# Substitutions in a minibinder against ferrous iron transport protein A

The target was ferrous iron transport protein A from a Clostridiales bacterium, possibly one domain of it, and the binder was a 78-residue miniprotein. The site consisted of an exposed strand edge, flanked by helices on one side and by a neighbouring strand and loop on the other.

Target sequence: MTLYDAPVGGCYRVVAIYSKPSLKLRLSALGLTKGAQVTVLSRGRSAVVFRVRGARYAAAKGAASCVILSQTRR

Starting binder: PPPPEEKTMEELKEPTGSRRLEFDPERGILILYILKDFLENANEYDKRVLQVLIARIIKENGGEEVIIEIRAVKPNEQ

The predicted pose of the binder on its target:
């Protein structure tokens, strides 16, 4: 599942980012790196709001769709 | 030219606070300042308001790869 598709209110772990290098660098610089924990705070049609490393961000659908998440347990 | 559909948005009198938008060239992201009290007390309507604002910023700033930091601010820092 992707950062854009993940249910709101959940806590997830980043599995991978599949994007062109420039976007991957920007996402990684926020802390969206393999194994990082991410909390999804809200979702709209154009963006998802999430928290990583204590900071709150909104990522547009295209950027958020590149971030692959798994549930933190199991 | 067609009439501006949101020309009266100059009010920008949003319950979200000052609504300042800055660009951080080092990270390639936008920074949106929102009142801390708004973020902490947002009901479902308020969350929709924030999503509408985010959608507008995304549309105006390059679309599907836009990233915004939402930074909480207090109305008085004295």

In the starting design, binder E64, V66, I68 and I70 formed backbone hydrogen bonds along the target segment from R56 to A63. Binder I29, E65 and I67 met the helix bearing target L23, R26, L27 and L30, while binder Q51, I54 and I58 lay on the opposite flank, near target G44, A58 and A60.

All structures and outcomes here were computed, and none was measured in an assay. Every substitution was made in the binder, and each mutant was compared with the current lead, initially the starting design. Substitutions were carried forward only when a mutant became the lead.

## 1. L39Y+I54L+I68R

L39Y+I54L+I68R was expected to reduce affinity sharply. In the starting design, binder L39 rested against target R56, binder I54 against target A58, and the backbone of binder I68 paired with that same alanine. The mutant could not be placed reliably on the target, so its contacts were unknown. Arginine may have suited the nonpolar surroundings of the strand poorly, but any of the three changes could have been responsible.

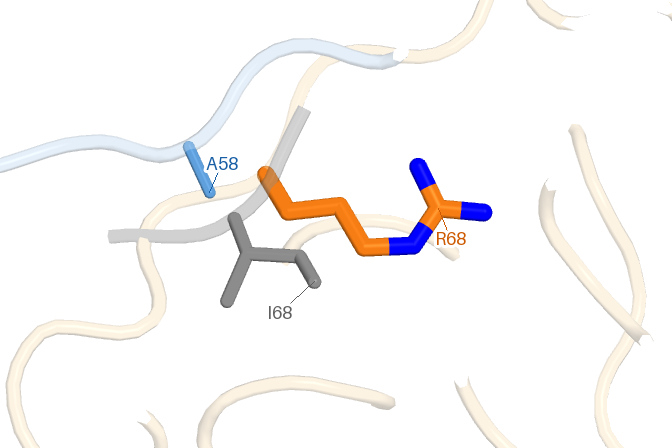
The I68R substitution beside target A58, with the old side chain in gray, the new one in orange and the target in blue. These views use one predicted model apiece and draw its polar contacts as dashes; the description keeps to bonds found in a majority of the models.

## 2. I68W

I68W alone was also expected to cause a large drop in affinity. Tryptophan preserved the backbone bond to target A58 and added side-chain contact with it, and binder R27 gained a hydrogen bond to target Y57. However, binder I54 lost its own contact with A58, and binder Q51 lost its hydrogen bond to target S42. The bulky ring probably crowded the adjacent binder helix away from the target.

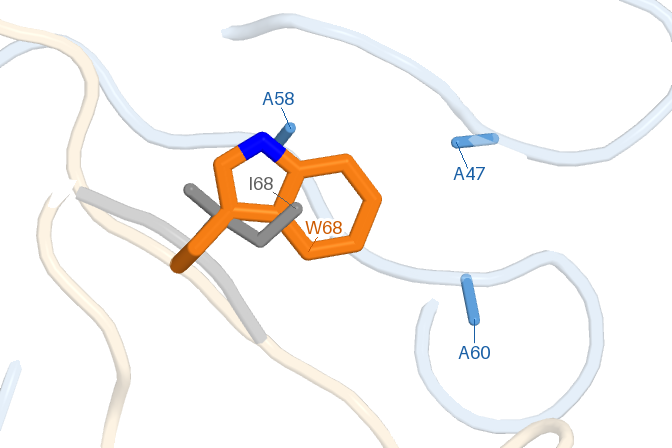
I68W with target A47, A58 and A60.

## 3. Q51K+E65S+I70K

For Q51K+E65S+I70K, much lower affinity was expected. Binder Q51 had hydrogen-bonded to target S42 and G44, E65 had formed a salt bridge with target K20, and I70 had lain against target V49 and R56. No dependable binding arrangement emerged for the mutant. Adding lysines and removing an acid may have been unfavourable at a site rich in basic residues, though the individual effects could not be separated.

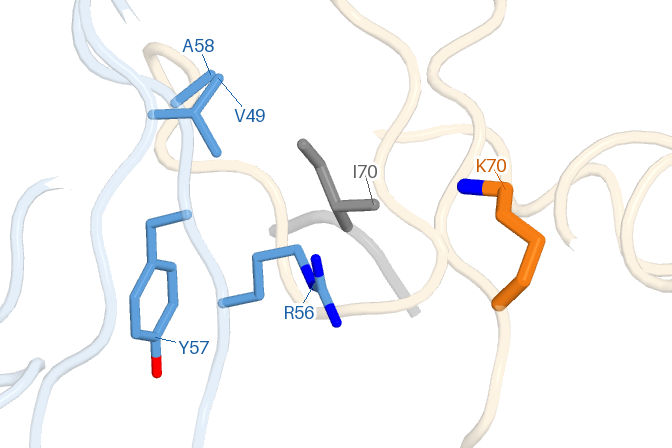
I70K, overlaid on the earlier design's pose, with target V49, R56, Y57 and A58.

## 4. E65Y

E65Y was expected to enhance affinity, and this mutant became the current lead. Tyrosine gave up the salt bridge to target K20, but kept the contact with target L23 and the backbone hydrogen bond to target R26. It also settled against target G62 and A63. A flat ring can cover such small residues closely, which plausibly outweighed the loss of the charge pair.

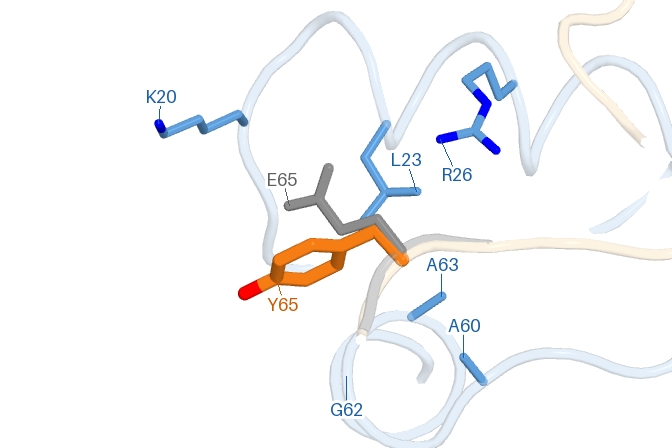
E65Y among target K20, L23, R26, G62 and A63.

## 5. V49I

Adding a carbon with V49I was expected to reduce affinity. Binder position 49 sat in the same helix as Q51, and neither valine nor isoleucine made lasting contact with the target. The interface offered no explanation, although the larger residue may have disturbed the binder's own packing.

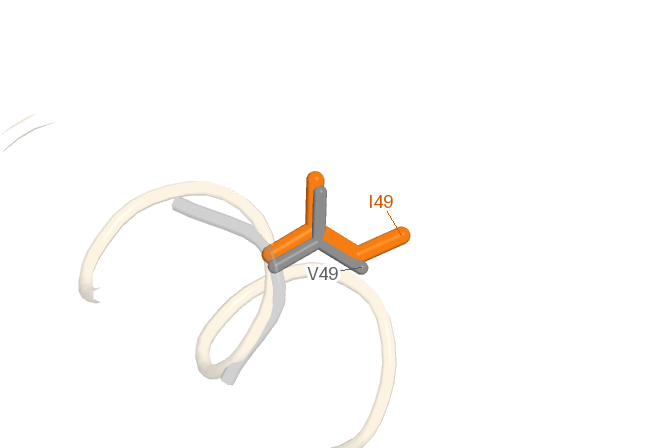
V49I, with no target residue close enough to be drawn.

## 6. I70Y

Lower affinity was expected for I70Y. Like isoleucine, tyrosine lay against target V49 and R56 and paired with the R56 backbone, and it additionally reached target A58. Since the old contacts survived, they did not explain the decline. One possibility was that the ring fitted awkwardly at this end of the paired strands.

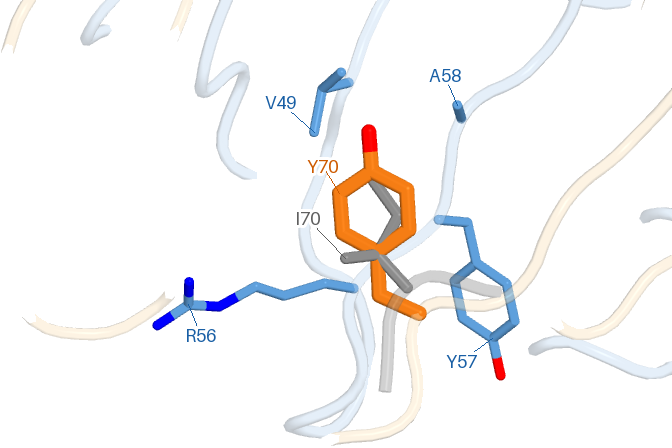
I70Y with target V49, R56, Y57 and A58.

## 7. E5D+R27A+A55E

The combination E5D+R27A+A55E was expected to reduce affinity. Binder position 5 stayed clear of the target. Binder R27 had grazed target R26, L30 and Y57, whereas alanine only brushed R26. At binder position 55, where alanine had scarcely reached target S46, glutamate formed hydrogen bonds to the target backbone from G44 to A47.

Meanwhile, binder Q51 switched its backbone partner from target G44 to A47, and binder I29 and I67 both lost contact with target L30. The new polar bonds may not have repaid the cost of burying an acid and losing nonpolar contact, but no single substitution could be blamed.

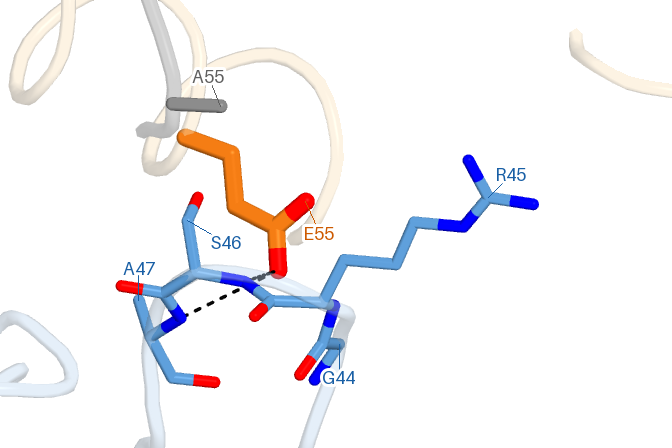
A55E beside target G44, R45, S46 and A47.

## 8. Q51R

Q51R was expected to reduce affinity as well. In the current lead, binder Q51 lay along target R43 and G44 and hydrogen-bonded to target S42 and the G44 backbone. Arginine retained only the bond to S42. Its length and positive charge probably kept it from lying close to a loop that already carried arginines.

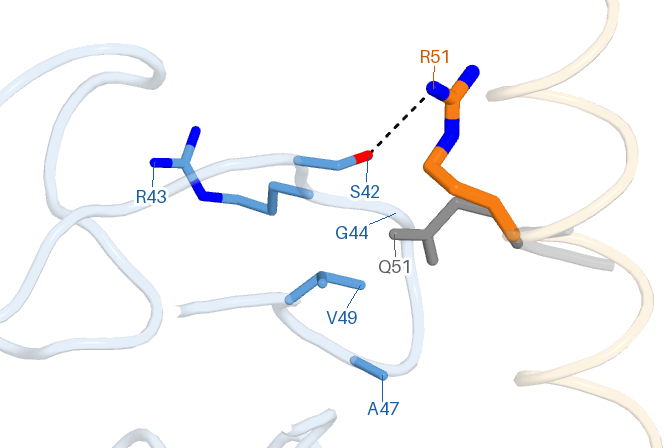
Q51R with target S42, R43, G44, A47 and V49.

## 9. P15A+E26K+Y65E

P15A+E26K+Y65E was expected to enhance affinity and took over as the current lead. Returning binder position 65 to glutamate restored the salt bridge with target K20 and gave up the ring's contacts with target G62 and A63. Binder positions 15 and 26 had no persistent target contact before or after.

This mutant differed from the starting design only by P15A+E26K, so that pair appeared beneficial, perhaps through the binder's own conformation. Their separate contributions remained unknown, as did the value of tyrosine 65 alongside them.

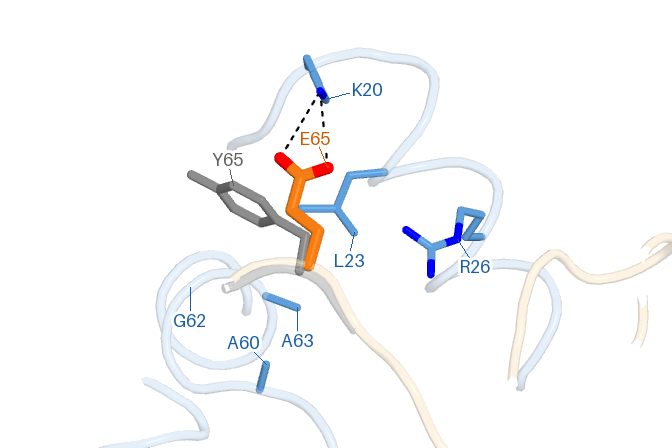
Y65E among target K20, L23, R26, G62 and A63.

## 10. Q51L

With Q51L, affinity was expected to stay about the same, and the current lead was retained. Leucine could not make glutamine's hydrogen bonds to target S42 and G44, but it still rested on target R43 and G44. Binder E64 also gained contact with target G62. Together with Q51R, this suggested that a close, uncharged fit against the loop mattered more than the hydrogen bonds.

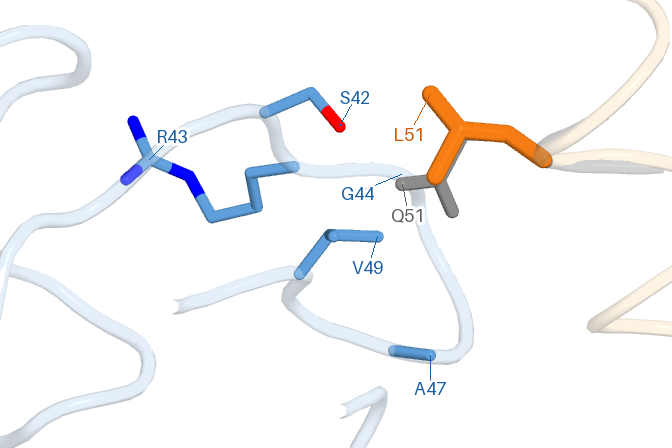
Q51L with target S42, R43, G44, A47 and V49.

## 11. K7M+D37E+L53F

K7M+D37E+L53F was expected to leave affinity essentially unchanged and was not carried forward. Binder position 7 lay in a loop, and positions 37 and 53 lay in helices. None engaged the target consistently with either side chain, in keeping with the neutral result.

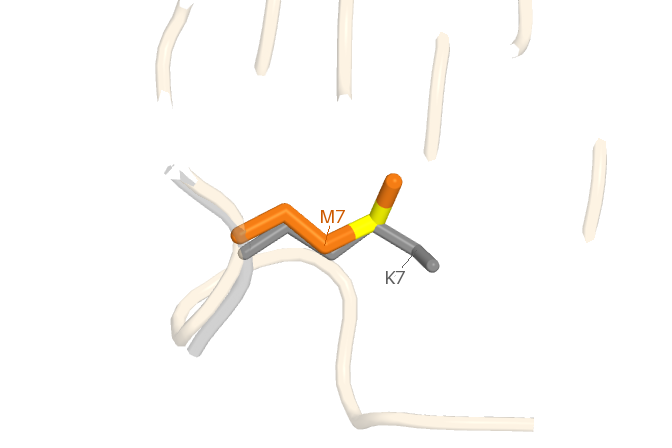
K7M, with no target residue near enough to be shown.

## 12. Q51E+I54G+G63I

A steep fall in affinity was expected from Q51E+I54G+G63I. Glutamate at binder position 51 had no stable hold on the target. Glycine at 54 lost the contact with target A58 and only skimmed target S46, while position 63 remained at the fringe of target A60. The binder shifted, separating its L39 from target R56 and its I70 from target V49. Glycine both removes a nonpolar side chain and tends to destabilize helices, so it may have compounded the change at 51.

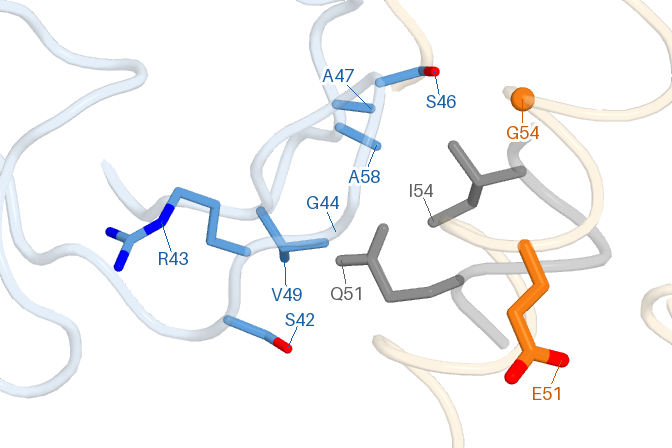
Q51E and I54G with target S42, R43, G44, S46 and A58.

## 13. Q51D+I54Y+I58D

Q51D+I54Y+I58D was likewise expected to reduce affinity greatly. Aspartate at binder position 51 touched target G44 without glutamine's hydrogen bonds, and tyrosine at 54 spread across target V49 and A58. Aspartate at 58 made only glancing contact with target A60, where isoleucine had fitted closely.

Elsewhere, binder I29 and I67 reached target Y57, and binder E65 formed a salt bridge with target R26. The contacts of binder L39, I67 and I70 with target R56, R26 and V49, respectively, were lost. Placing acids on the helix face that covered small, nonpolar target residues was a plausible but unisolated cause.

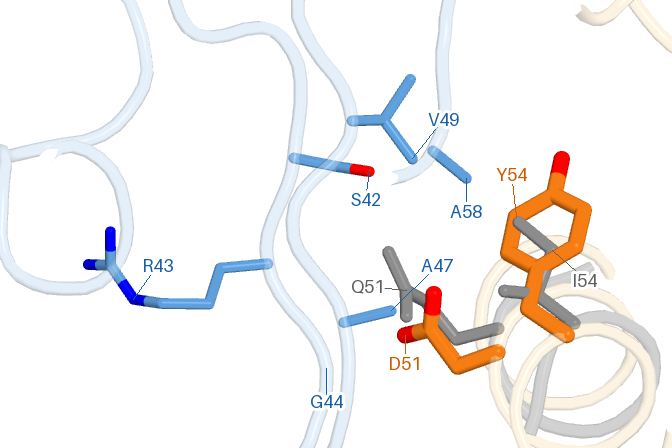
Q51D and I54Y with target S42, R43, G44, V49 and A58.

## 14. I70N

Little change in affinity was expected for I70N, which left the current lead in place. Asparagine kept both the backbone bond and the side-chain contact with target R56. It no longer touched target V49, and binder I67 lost contact with target R26. Position 70 therefore seemed able to accept a compact polar residue, and contact with V49 appeared dispensable.

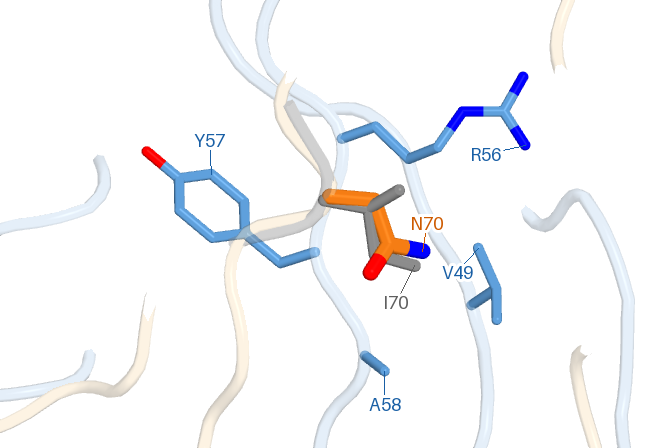
I70N with target V49, R56, Y57 and A58.

## 15. Q51E

On its own, Q51E was expected to reduce affinity. Although similar to glutamine in shape, glutamate lost the hydrogen bonds to target S42 and G44 and only grazed target R43 and G44. Binder L39 also parted from target R56. With arginine unfavourable and leucine tolerated, the likeliest reading was that a charge of either sign sat poorly against this loop.

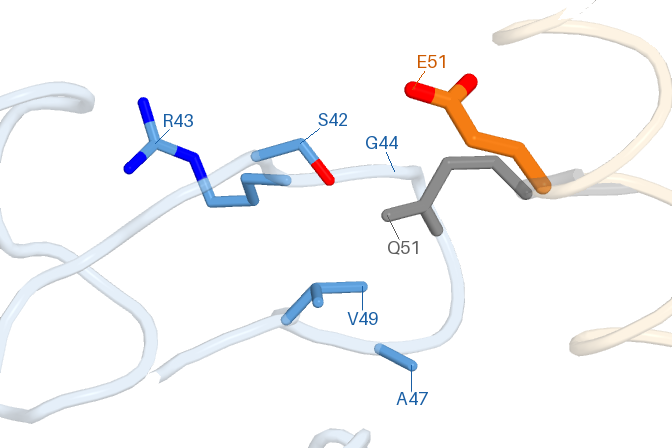
Q51E with target S42, R43, G44, A47 and V49.

## 16. S18N

The loop substitution S18N was expected to enhance affinity, making this mutant the current lead. Neither serine nor asparagine at binder position 18 made sustained contact with the target, and the only interface change was that binder I67 lost contact with target L30. The contacts did not account for the gain. Asparagine readily adopts turn conformations and may have suited the binder's loop.

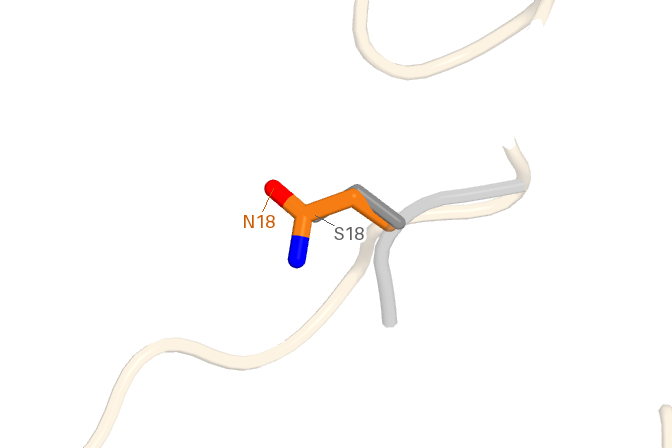
S18N, with no target residue within drawing range.

## 17. I70E

I70E was expected to reduce affinity by a wide margin. Glutamate kept the contact with target V49 and the backbone bond to target R56, and formed a salt bridge with R56 where isoleucine had simply leaned on it. Binder I67 exchanged contact with target R26 for L30. Because neutral asparagine had been tolerated, the cost probably came from holding a charge beside the nonpolar V49, which the salt bridge did not offset.

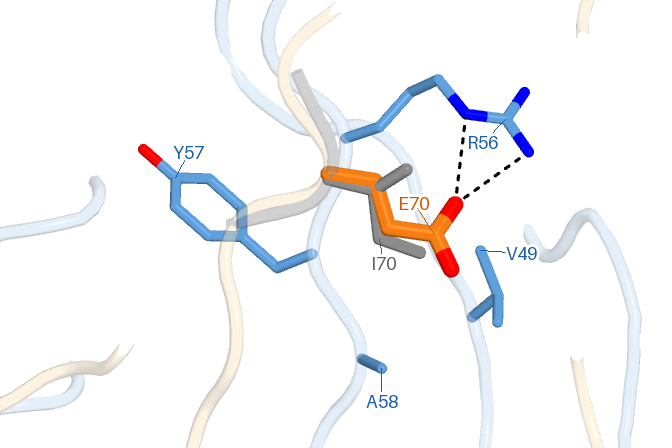
I70E with target V49, R56, Y57 and A58.

## 18. Q51W+V66Y+E69Y

For Q51W+V66Y+E69Y, the expectation was a marked reduction in affinity. Tryptophan at binder position 51 kept the hydrogen bond to target S42, lost the one to G44, and covered target S42 to G44 and A47 to V49. The tyrosines preserved the existing interactions, with binder 66 bonded to the backbone of target A60 and binder 69 resting on target Y57. Binder L39 lost target R56, and binder I67 again traded target R26 for L30. The added rings may have overfilled the interface, though their effects were not separable.

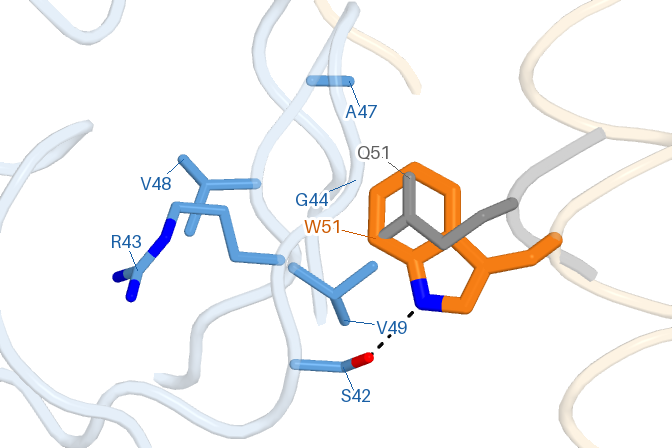
Q51W with target S42, R43, G44, A47, V48 and V49.

## The final design

The best design overall was mutant 16, which differed from the start by P15A+S18N+E26K. It was expected to enhance affinity greatly over the starting design, and its interface was predicted with confidence. None of the retained substitutions steadily contacted the target, so their benefit was presumably indirect.

Final binder: PPPPEEKTMEELKEATGNRRLEFDPKRGILILYILKDFLENANEYDKRVLQVLIARIIKENGGEEVIIEIRAVKPNEQ

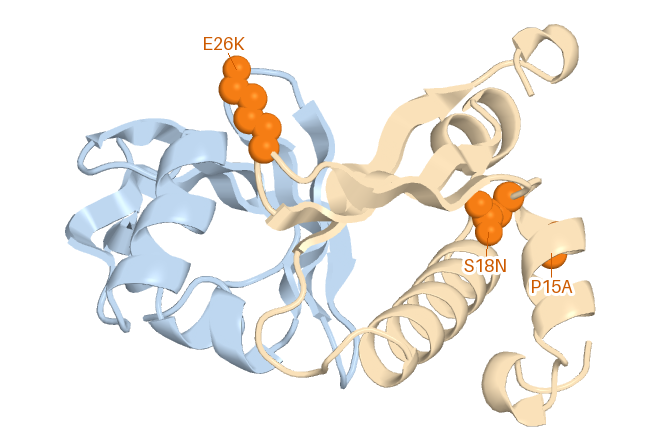
The final complex, with the target in pale blue, the binder in pale orange and side chains that differ from the start as orange spheres.

## What the predictions favored at this site

The modelled interface rested on backbone pairing of binder positions 64, 66, 68 and 70 with target G62 and A63, A60, A58 and R56, respectively. Along this strand, the predictions favored isoleucine over tryptophan at 68, and a compact, uncharged residue at 70, either isoleucine or asparagine. Position 65 could use glutamate to pair with target K20 or tyrosine to cover target G62 and A63, with tyrosine ahead in the only direct comparison.

On one flank, binder position 51 favored a medium-sized, neutral side chain, glutamine or leucine, against target R43 and G44. Binder L39, I54 and I58 supplied nonpolar contact with target R56, A58 and A60, although they were only changed in combinations. On the other flank, binder I29 and I67 covered target L30, R26 and L27, and the backbone of binder G28 bonded to R26. These last positions were never varied.

The predictions argued against charges at binder positions 51 and 70, large rings at 68 and 70, and judging a substitution by its added contacts alone. They favored preserving the close fit around the paired strands while exploring binder positions outside the interface.